Client: How can a nanobody grip a largely helical surface where exposed hydrophobic side chains lie among charges and glycines? The target is aspartyl/glutamyl-tRNA(Asn/Gln) amidotransferase subunit B from a Bacillota bacterium, possibly just one domain.

Target: MLSEGGNPKDIASKLGYALINDDSEIVKFVNEVLDANPQSIVDFKGGKDRAFGFLVGQVMKASHGKVNPALTSKILMEELKRR

Starting nanobody: QVQLVESGGGLVQAGGSLKVSCAASGRTRFIFLMAWFRQAPGKEREFVSGIDDDGSTHYADSVKGRFTISRDNTKNTVSLQMDSLKPEDTAVYYCAAAIFYDDDIELLLIYAYWGQGTQVTVSS

Computed backbone of the complex, before any changes:
Amino acid sequence: MLSEGGNPKDIASKLGYALINDDSEIVKFVNEVLDANPQSIVDFKGGKDRAFGFLVGQVMKASHGKVNPALTSKILMEELKRR
Amino acid sequence: QVQLVESGGGLVQAGGSLKVSCAASGRTRFIFLMAWFRQAPGKEREFVSGIDDDGSTHYADSVKGRFTISRDNTKNTVSLQMDSLKPEDTAVYYCAAAIFYDDDIELLLIYAYWGQGTQVTVSS
């Protein structure tokens, strides 16, 4: 549940103002996460769709919530295909 | 890429009912949570209701007992039935979809995909 009464700029800052949308920076986070989680790559390629969401979450955590999650999902899929 | 398109907004009298719908298209197989948020003028966007891929439903306290979320899996459509509407329910209603979850990340940041919103206006 969202907290009411917080900083009125939080959503704008986190969703649209400060997000990293640079593909090259996101690719770096993605590959760091993939290098650290080889079993998740195996699980995803074996058809376990939840492994994809786990990997996106790890990229979001590594970037401290600053990467664009939709773009991250796209880049993660592309990088998974290369492996 | 996931695209979300809301429909069903409009003007309704207090005490009335309205149903809003959200159609998801594209790479929808990784969506595990779909939700409705709303934003009134001058206020922060707030969670209204959500539905997990296992069918579990969640509601903000302010709408419990009045709003019902449902999903049609054959069409990737999520609907919010809004009954007993009040003027304070007036807002733009946004559909959102999540492909990951992490307790340490603020709720609004876990939703990767957002619709453009549909206006709901409740007159007194």
């Amino acid at each position: 549940m969202l907290s009411e009464g917080g900083n009125p700029k939080d959503i704008a800052s986190k969703l649209g103002y400060a997000l990293i949308n640079d593909d090259s920076e996101i690719v770096k986070f993605v590959n760091e996460v993939l290098d650290a989680n080889p079993q998740s790559i195996v699980d995803f390629k074996g058809g376990k769709d939840r492994a994809f969401g786990f990997l996106v979450g790890q990229v979001m955590k590594a970037s401290h919530g600053k990467v664009n999650p939709a773009l991250t999902s796209k880049i993660l899929m592309e990088e998974l295909k290369r492996r | 890429q996931v695209q979300l398109v809301e429909s069903g907004g409009g003007l309704v009298q207090a005490g009335g009912s309205l149903k809003v719908s959200c159609a998801a298209s594209g790479r929808t197989r990784f969506i595990f949570l779909m939700a409705w948020f709303r934003q009134a003028p001058g206020k922060e966007r707030e969670f209204v209701s959500g539905i997990d891929d296992d069918g579990s439903t969640h509601y903000a306290d302010s709408v419990k007992g009045r709003f019902t979320i449902s999903r049609d899996n054959t069409k990737n459509t999520v609907s919010l039935q809004m009954d007993s509407l009040k003027p304070e329910d007036t807002a733009v209603y946004y559909c959102a979809a999540a492909i990951f979850y992490d307790d340490d990340i603020e709720l609004l940041l876990i939703y990767a995909y957002w619709g453009q919103g549909t206006q709901v206006t409740v007159s007194s």

Consultant: It has to cover nonpolar surface without burying polar groups unpartnered. All structures and binding outcomes here are computed, not measured. Numbering is sequential along each chain, and substitutions are always in the binder.

Client: Y113, in CDR3, rests against target A70. Does Y113W make the binder less effective?

Consultant: No, it is predicted to be about equally effective, so the starting design remains the parent sequence, our best so far. Tryptophan still meets A70. In a shifted pose, binder E44 reaches target S3 while binder R27 leaves target M77, perhaps an even trade.

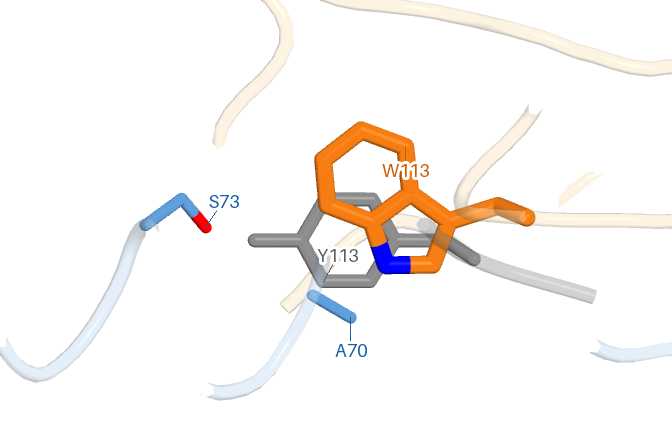
Y113W beside target A70 and S73, with the old side chain gray, the new one orange and target residues blue. Only one of the repeated predictions is pictured each time, with dashes for its possible hydrogen bonds; the text goes by what most predictions agree on, which may be fewer bonds.

Client: L107, also in CDR3, has no steady target partner. Would L107V bind better or worse?

Consultant: Neither; the prediction is about the same, and leucine stays. The pose moves, but valine finds no lasting contact either, which may explain the indifference.

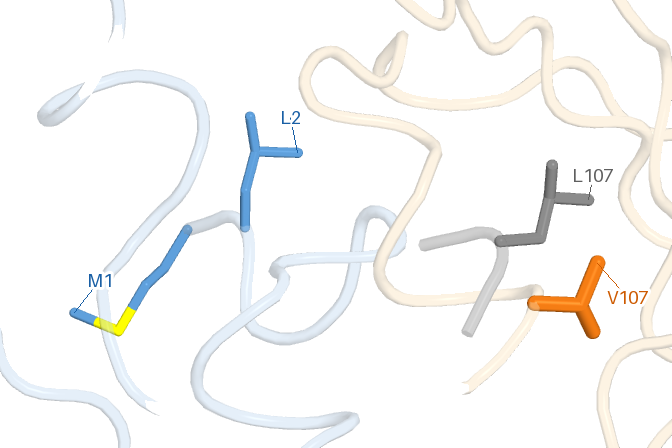
L107V near target M1 and L2.

Client: F32 in CDR1 lies against target R50, and I99 in CDR3 against target V56. Is the F32T, I99V variant worth ordering?

Consultant: Predicted binding improves, making it the parent sequence. T32 has no steady contact, while V99 meets target G53 and V56 in a shifted pose. Smaller side chains may let the loops settle closer, though neither substitution can be credited alone.

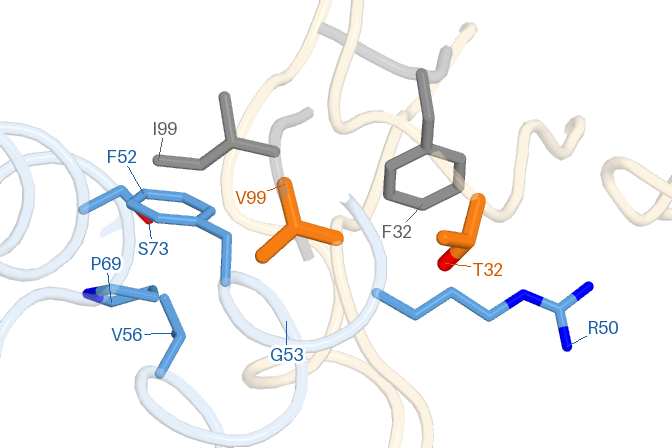
F32T and I99V with target R50, G53 and V56.

Client: E106 in CDR3 now touches target L15. Would E106Q hold the target more firmly?

Consultant: No, less firmly in the model. The pose shifts, Q106 has no stable partner, and binder V99 loses target V56. Glutamine is similar in size, so the missing charge may matter, although no salt bridge explains it.

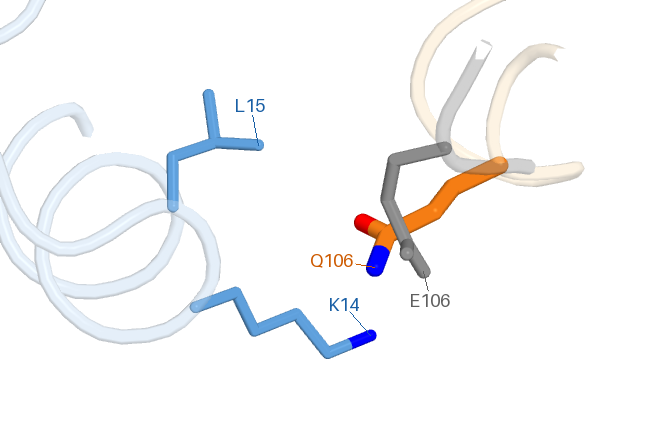
E106Q near target K14 and L15.

Client: Would you expect Y113L, replacing the ring against target A70, to destabilise the complex?

Consultant: Yes, a large destabilisation is predicted. No reliable pose emerges, so I can only infer that branched leucine is a poor replacement for a flat ring over alanine's methyl group.

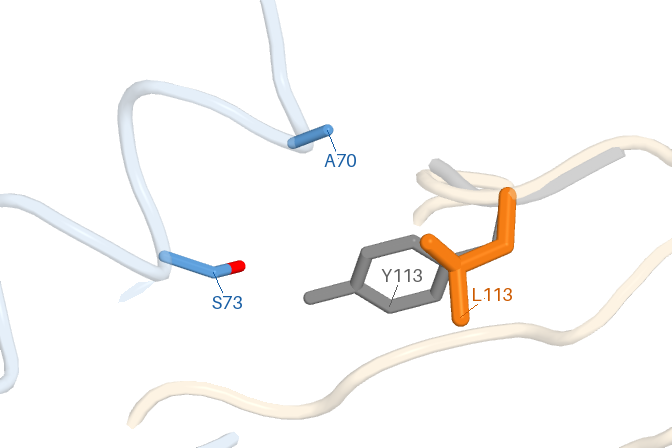
Y113L laid onto the earlier pose, beside target A70 and S73.

Client: L109 in CDR3 contacts target I11 and L15. What is the binding consequence of L109K?

Consultant: Enhanced binding is predicted, and the parent sequence takes K109. The binder repositions, and the backbone of K109 hydrogen-bonds to that of target G6. Lysine tolerates water better than leucine, which may let the loop turn its backbone toward the target.

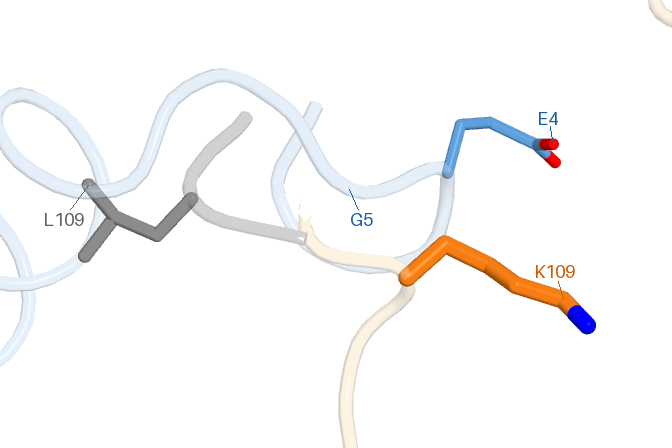
L109K near target E4 and G5, with the old binder laid onto the new pose.

Client: Y111 in CDR3 lies against target G6 and shares a backbone hydrogen bond with it, while Y113 covers target A70. Does Y111G with Y113D make the binder less effective?

Consultant: Yes, far less, by prediction. In the altered pose, G111 only grazes target M60 and P69, D113 has no steady partner, and binder A112 leaves target P69 and A70. Losing both rings probably outweighs a new salt bridge from binder D54 to target R50.

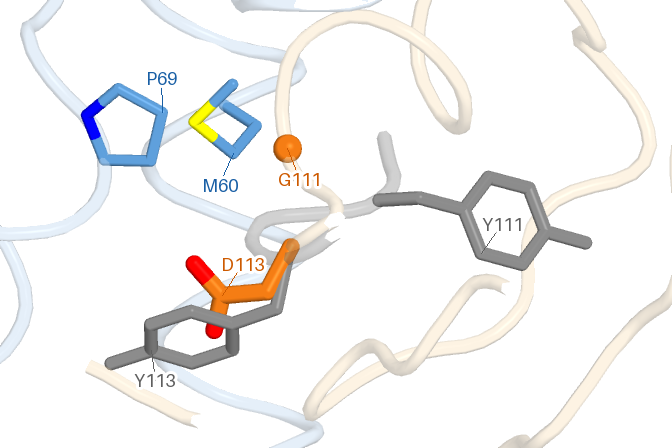
Y111G and Y113D near target M60 and P69, with the old binder laid onto the new pose.

Client: V99 now just brushes target G53, V56, P69 and S73, and L108 in CDR3 touches target L2 and I11. Would V99I with L108Y bind better or worse?

Consultant: Better, the model says, and both enter the parent sequence. The restored I99 remains a glancing contact, while Y108 spreads across target S3, I11 and L15. A broad ring plausibly suits that partly hydrophobic patch, but its effect isn't isolated.

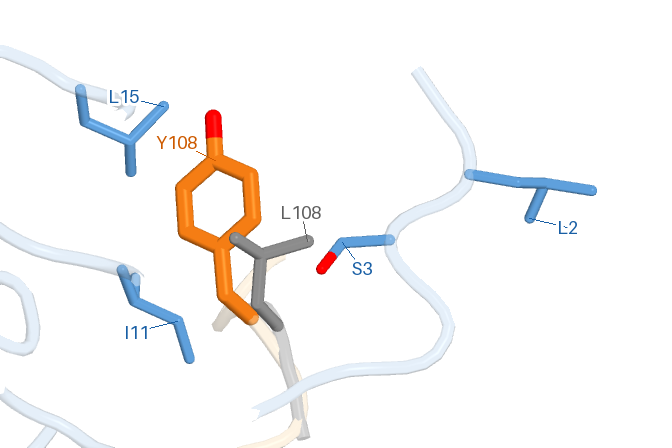
L108Y among target L2, S3, I11 and L15.

Client: I99 skims target G53, V56, P69, A70 and S73. If I order I99R, should I expect better or worse binding?

Consultant: Worse; predicted binding drops steeply. The variant can't be placed with confidence. A long, charged side chain probably fits badly in this largely nonpolar spot, where none of those neighbours offers a countercharge.

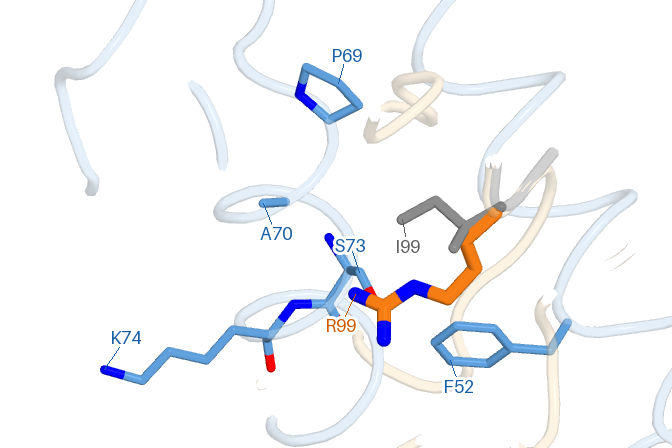
I99R laid onto the earlier pose, near target F52, P69, A70 and S73.

Client: Y113 still sits against target A70. Would Y113W give this parent sequence a firmer hold?

Consultant: No, a much weaker predicted hold. W113 keeps A70, and binder F100 and Y111 gain target G53 and G5 respectively. However, binder R27 loses target M77, and binder Y101 loses both packing and a hydrogen bond with target R50. A substitution tolerated earlier may be too bulky for the rearranged interface.

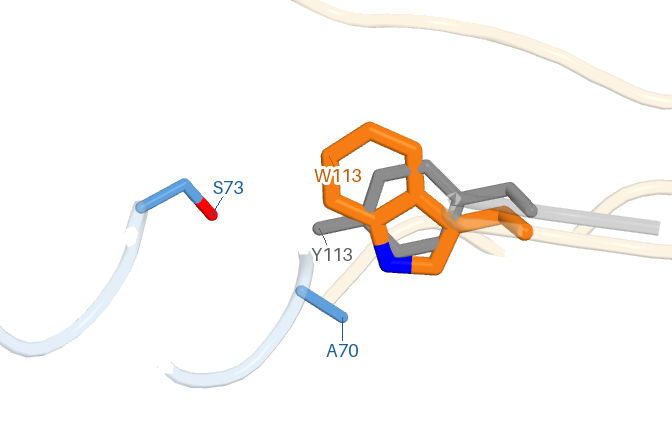
Y113W beside target A70 and S73.

Client: Suppose Y113W, at target A70, comes with I99V, trimming the light contact around target V56. Would that destabilise the complex?

Consultant: Yes, severely, according to the prediction. V99 meets target G53 and V56, W113 meets target A70 and S73, and binder D102 forms a salt bridge with target K61. Yet binder Y101 again loses its hydrogen bond to target R50, suggesting valine doesn't relieve the trouble with tryptophan.

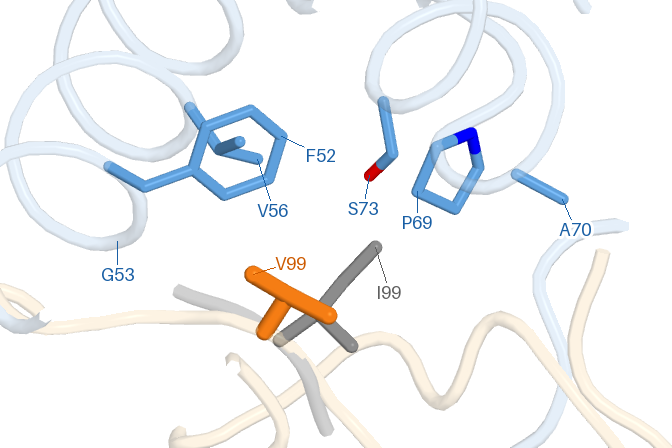
I99V with target G53, V56, P69 and S73.

Client: F30 in CDR1 nestles among target F44, D49, F52 and M77. Y101 in CDR3 touches target G53 and R50, hydrogen-bonding to the latter. How would you summarise F30L with Y101F?

Consultant: Greatly reduced predicted binding, with no dependable pose. Leucine may underfill the aromatic pocket, and phenylalanine lacks tyrosine's hydrogen-bonding hydroxyl. Either or both could be responsible.

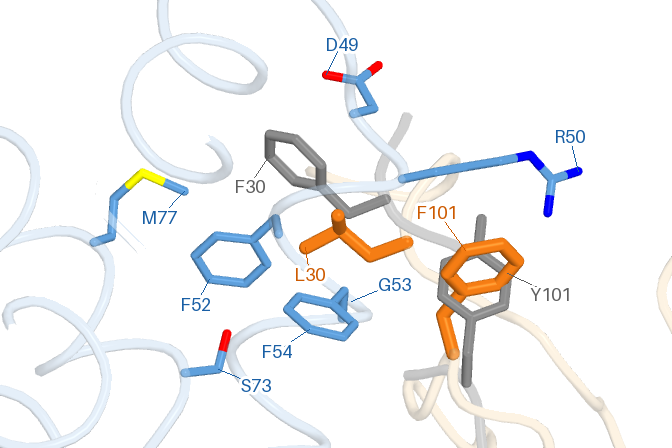
F30L and Y101F with target D49, R50, F52, G53 and M77.

Client: R27 in CDR1 leans on target M77, and Y111 pairs with target G6. Does R27Q with Y111W render the binder less effective?

Consultant: Yes, far less effective in the model. The pose shifts, leaving Q27 and W111 only faintly touching target M77 and L2 respectively. Despite gains at target V56 and K61, binder Y101 and K109 lose their hydrogen bonds, and binder F47 leaves target E4. The larger ring may disrupt the backbone pairing, though R27Q could contribute.

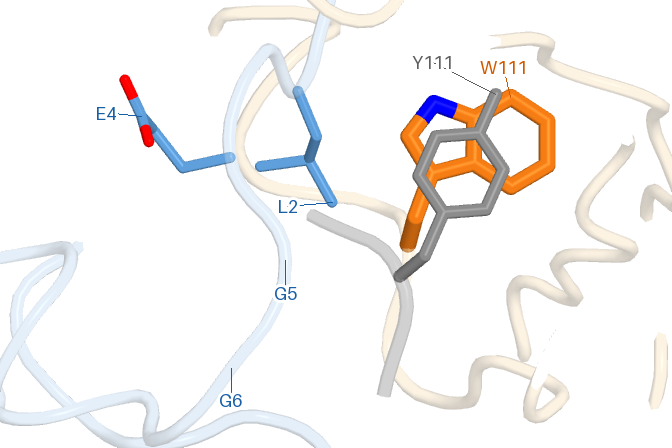
Y111W near target L2, E4, G5 and G6.

Client: Y101 hydrogen-bonds to target R50, and K109 to the backbone of target G6. Would Y101S with K109Y bind better or worse?

Consultant: Much worse than the parent sequence, as computed. S101 bonds to the backbone of target G53, while Y109 contacts target P8 and I11 and makes backbone bonds with target A12 and K14. Other contacts appear too, but binder F37 and F47 leave target G5 and E4, and binder D53 loses its salt bridge to target R50. The new pose apparently gives up more than it gains.

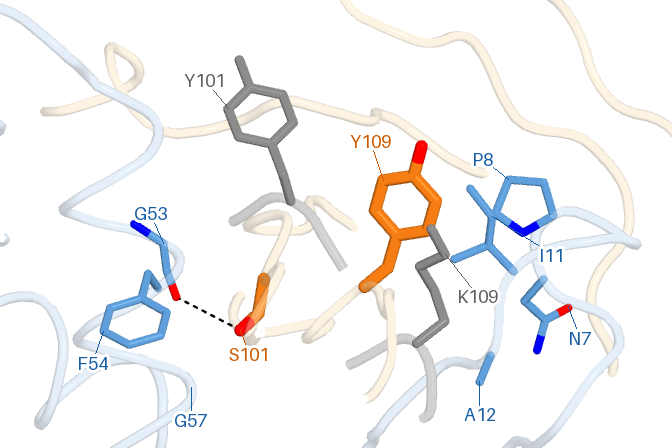
Y101S and K109Y near target P8, I11, A12 and G53, with the old binder laid onto the new pose.

Client: Y108 covers target S3, I11 and L15, and Y113 covers target A70. Should I order Y108K with Y113D?

Consultant: Predicted binding falls sharply, so no. There is no trustworthy pose to inspect, but both substitutions put charges where rings meet nonpolar surface, and shedding water from those charges is probably costly.

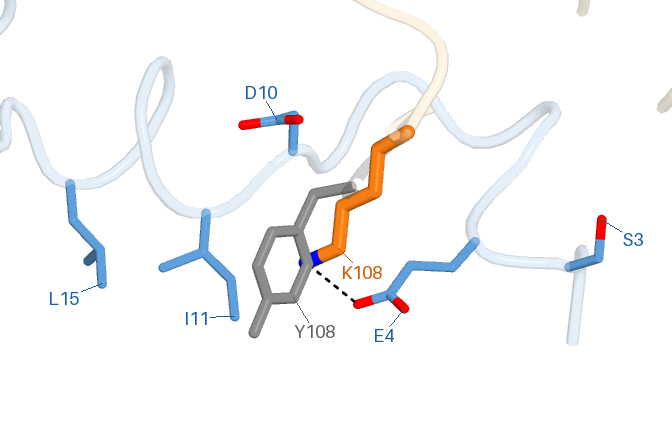
Y108K near target S3, I11 and L15.

Client: Back at the partners of target R50 and G6, would Y101Q with K109T hold on more firmly?

Consultant: No, the expected hold is far weaker, and the pose is uncertain. Glutamine lacks a ring to lay against arginine, and beta-branched threonine may distort the paired backbone, but these effects can't be separated.

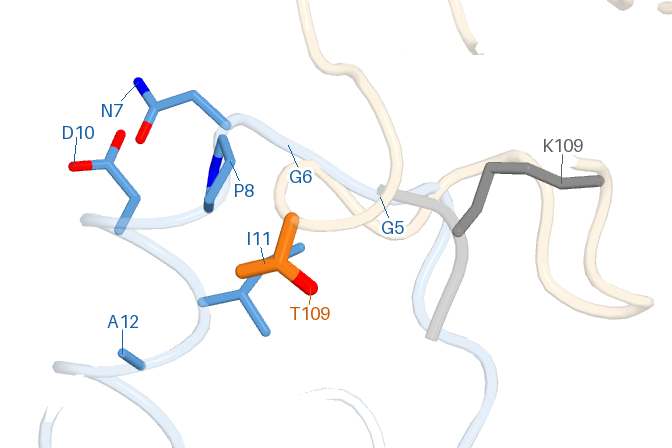
K109T laid onto the earlier pose, near target G5, G6, N7 and P8.

Client: F30 occupies the pocket by target F44 and F52, and Y111 lies on target G6. Would you expect F30W with Y111W to destabilise the complex?

Consultant: Yes, I would expect a large loss of stability. No convincing pose is found. Tryptophan may be too big at either site, even though it keeps the aromatic character.

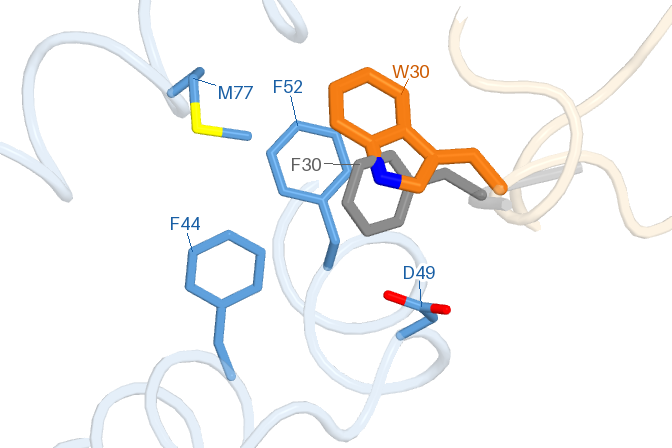
F30W among target F44, D49, F52 and M77.

Client: K109 bonds to target G6 through its backbone. What is the consequence of K109S alone?

Consultant: Greatly reduced binding is predicted. The pose shifts and S109 has no steady contact, while binder F37, F47 and Y108 lose target G5, E4 and I11 respectively. The side chain seems to influence loop placement even when only the backbone bonds, though the contacts don't explain why lysine does better than serine.

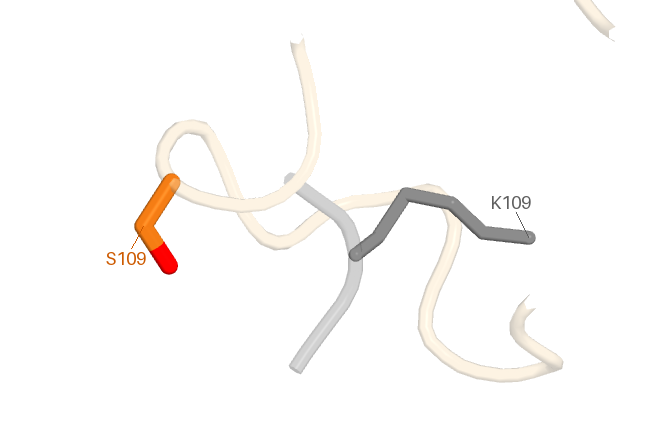
K109S with the old binder laid onto the new pose and no target residue close enough to draw.

Client: Which design comes out best overall?

Consultant: The one carrying F32T, L108Y and L109K, with position 99 back to isoleucine. It is predicted to bind far better than the start, and its interface is modelled with confidence.

Final sequence: QVQLVESGGGLVQAGGSLKVSCAASGRTRFITLMAWFRQAPGKEREFVSGIDDDGSTHYADSVKGRFTISRDNTKNTVSLQMDSLKPEDTAVYYCAAAIFYDDDIELYKIYAYWGQGTQVTVSS

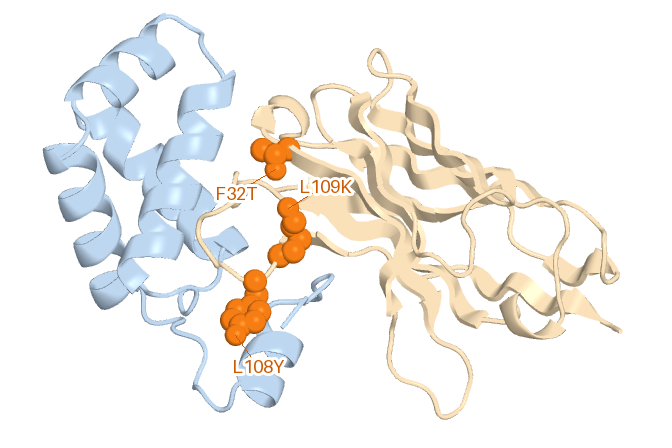
The final complex, with the target pale blue, the binder pale orange and side chains that differ from the start as orange spheres.

Client: So what does this target want from a binder?

Consultant: The predictions favor medium-sized aromatic rings on its helices: binder F30 among target F44, F52 and M77, F100 over target V56, G57 and M60, Y108 on target I11 and L15, and Y113 on target A70. They also favor partners for its charges, with binder Y101 and D53 at target R50, and binder R29 at target D49.

At the target's glycine loop, they favor backbone hydrogen bonds from binder K109 and Y111, flanked by framework F37, F47 and W114. Lysine fares best of the residues tried at 109, and position 99 accommodates isoleucine or valine.

They argue against arginine at binder position 99, glutamine at 106, serine at 109, and leucine or, in the final interface, tryptophan at 113. Replacing the rings at 30, 101, 108 and 111 also looks risky, although that evidence comes only from paired substitutions.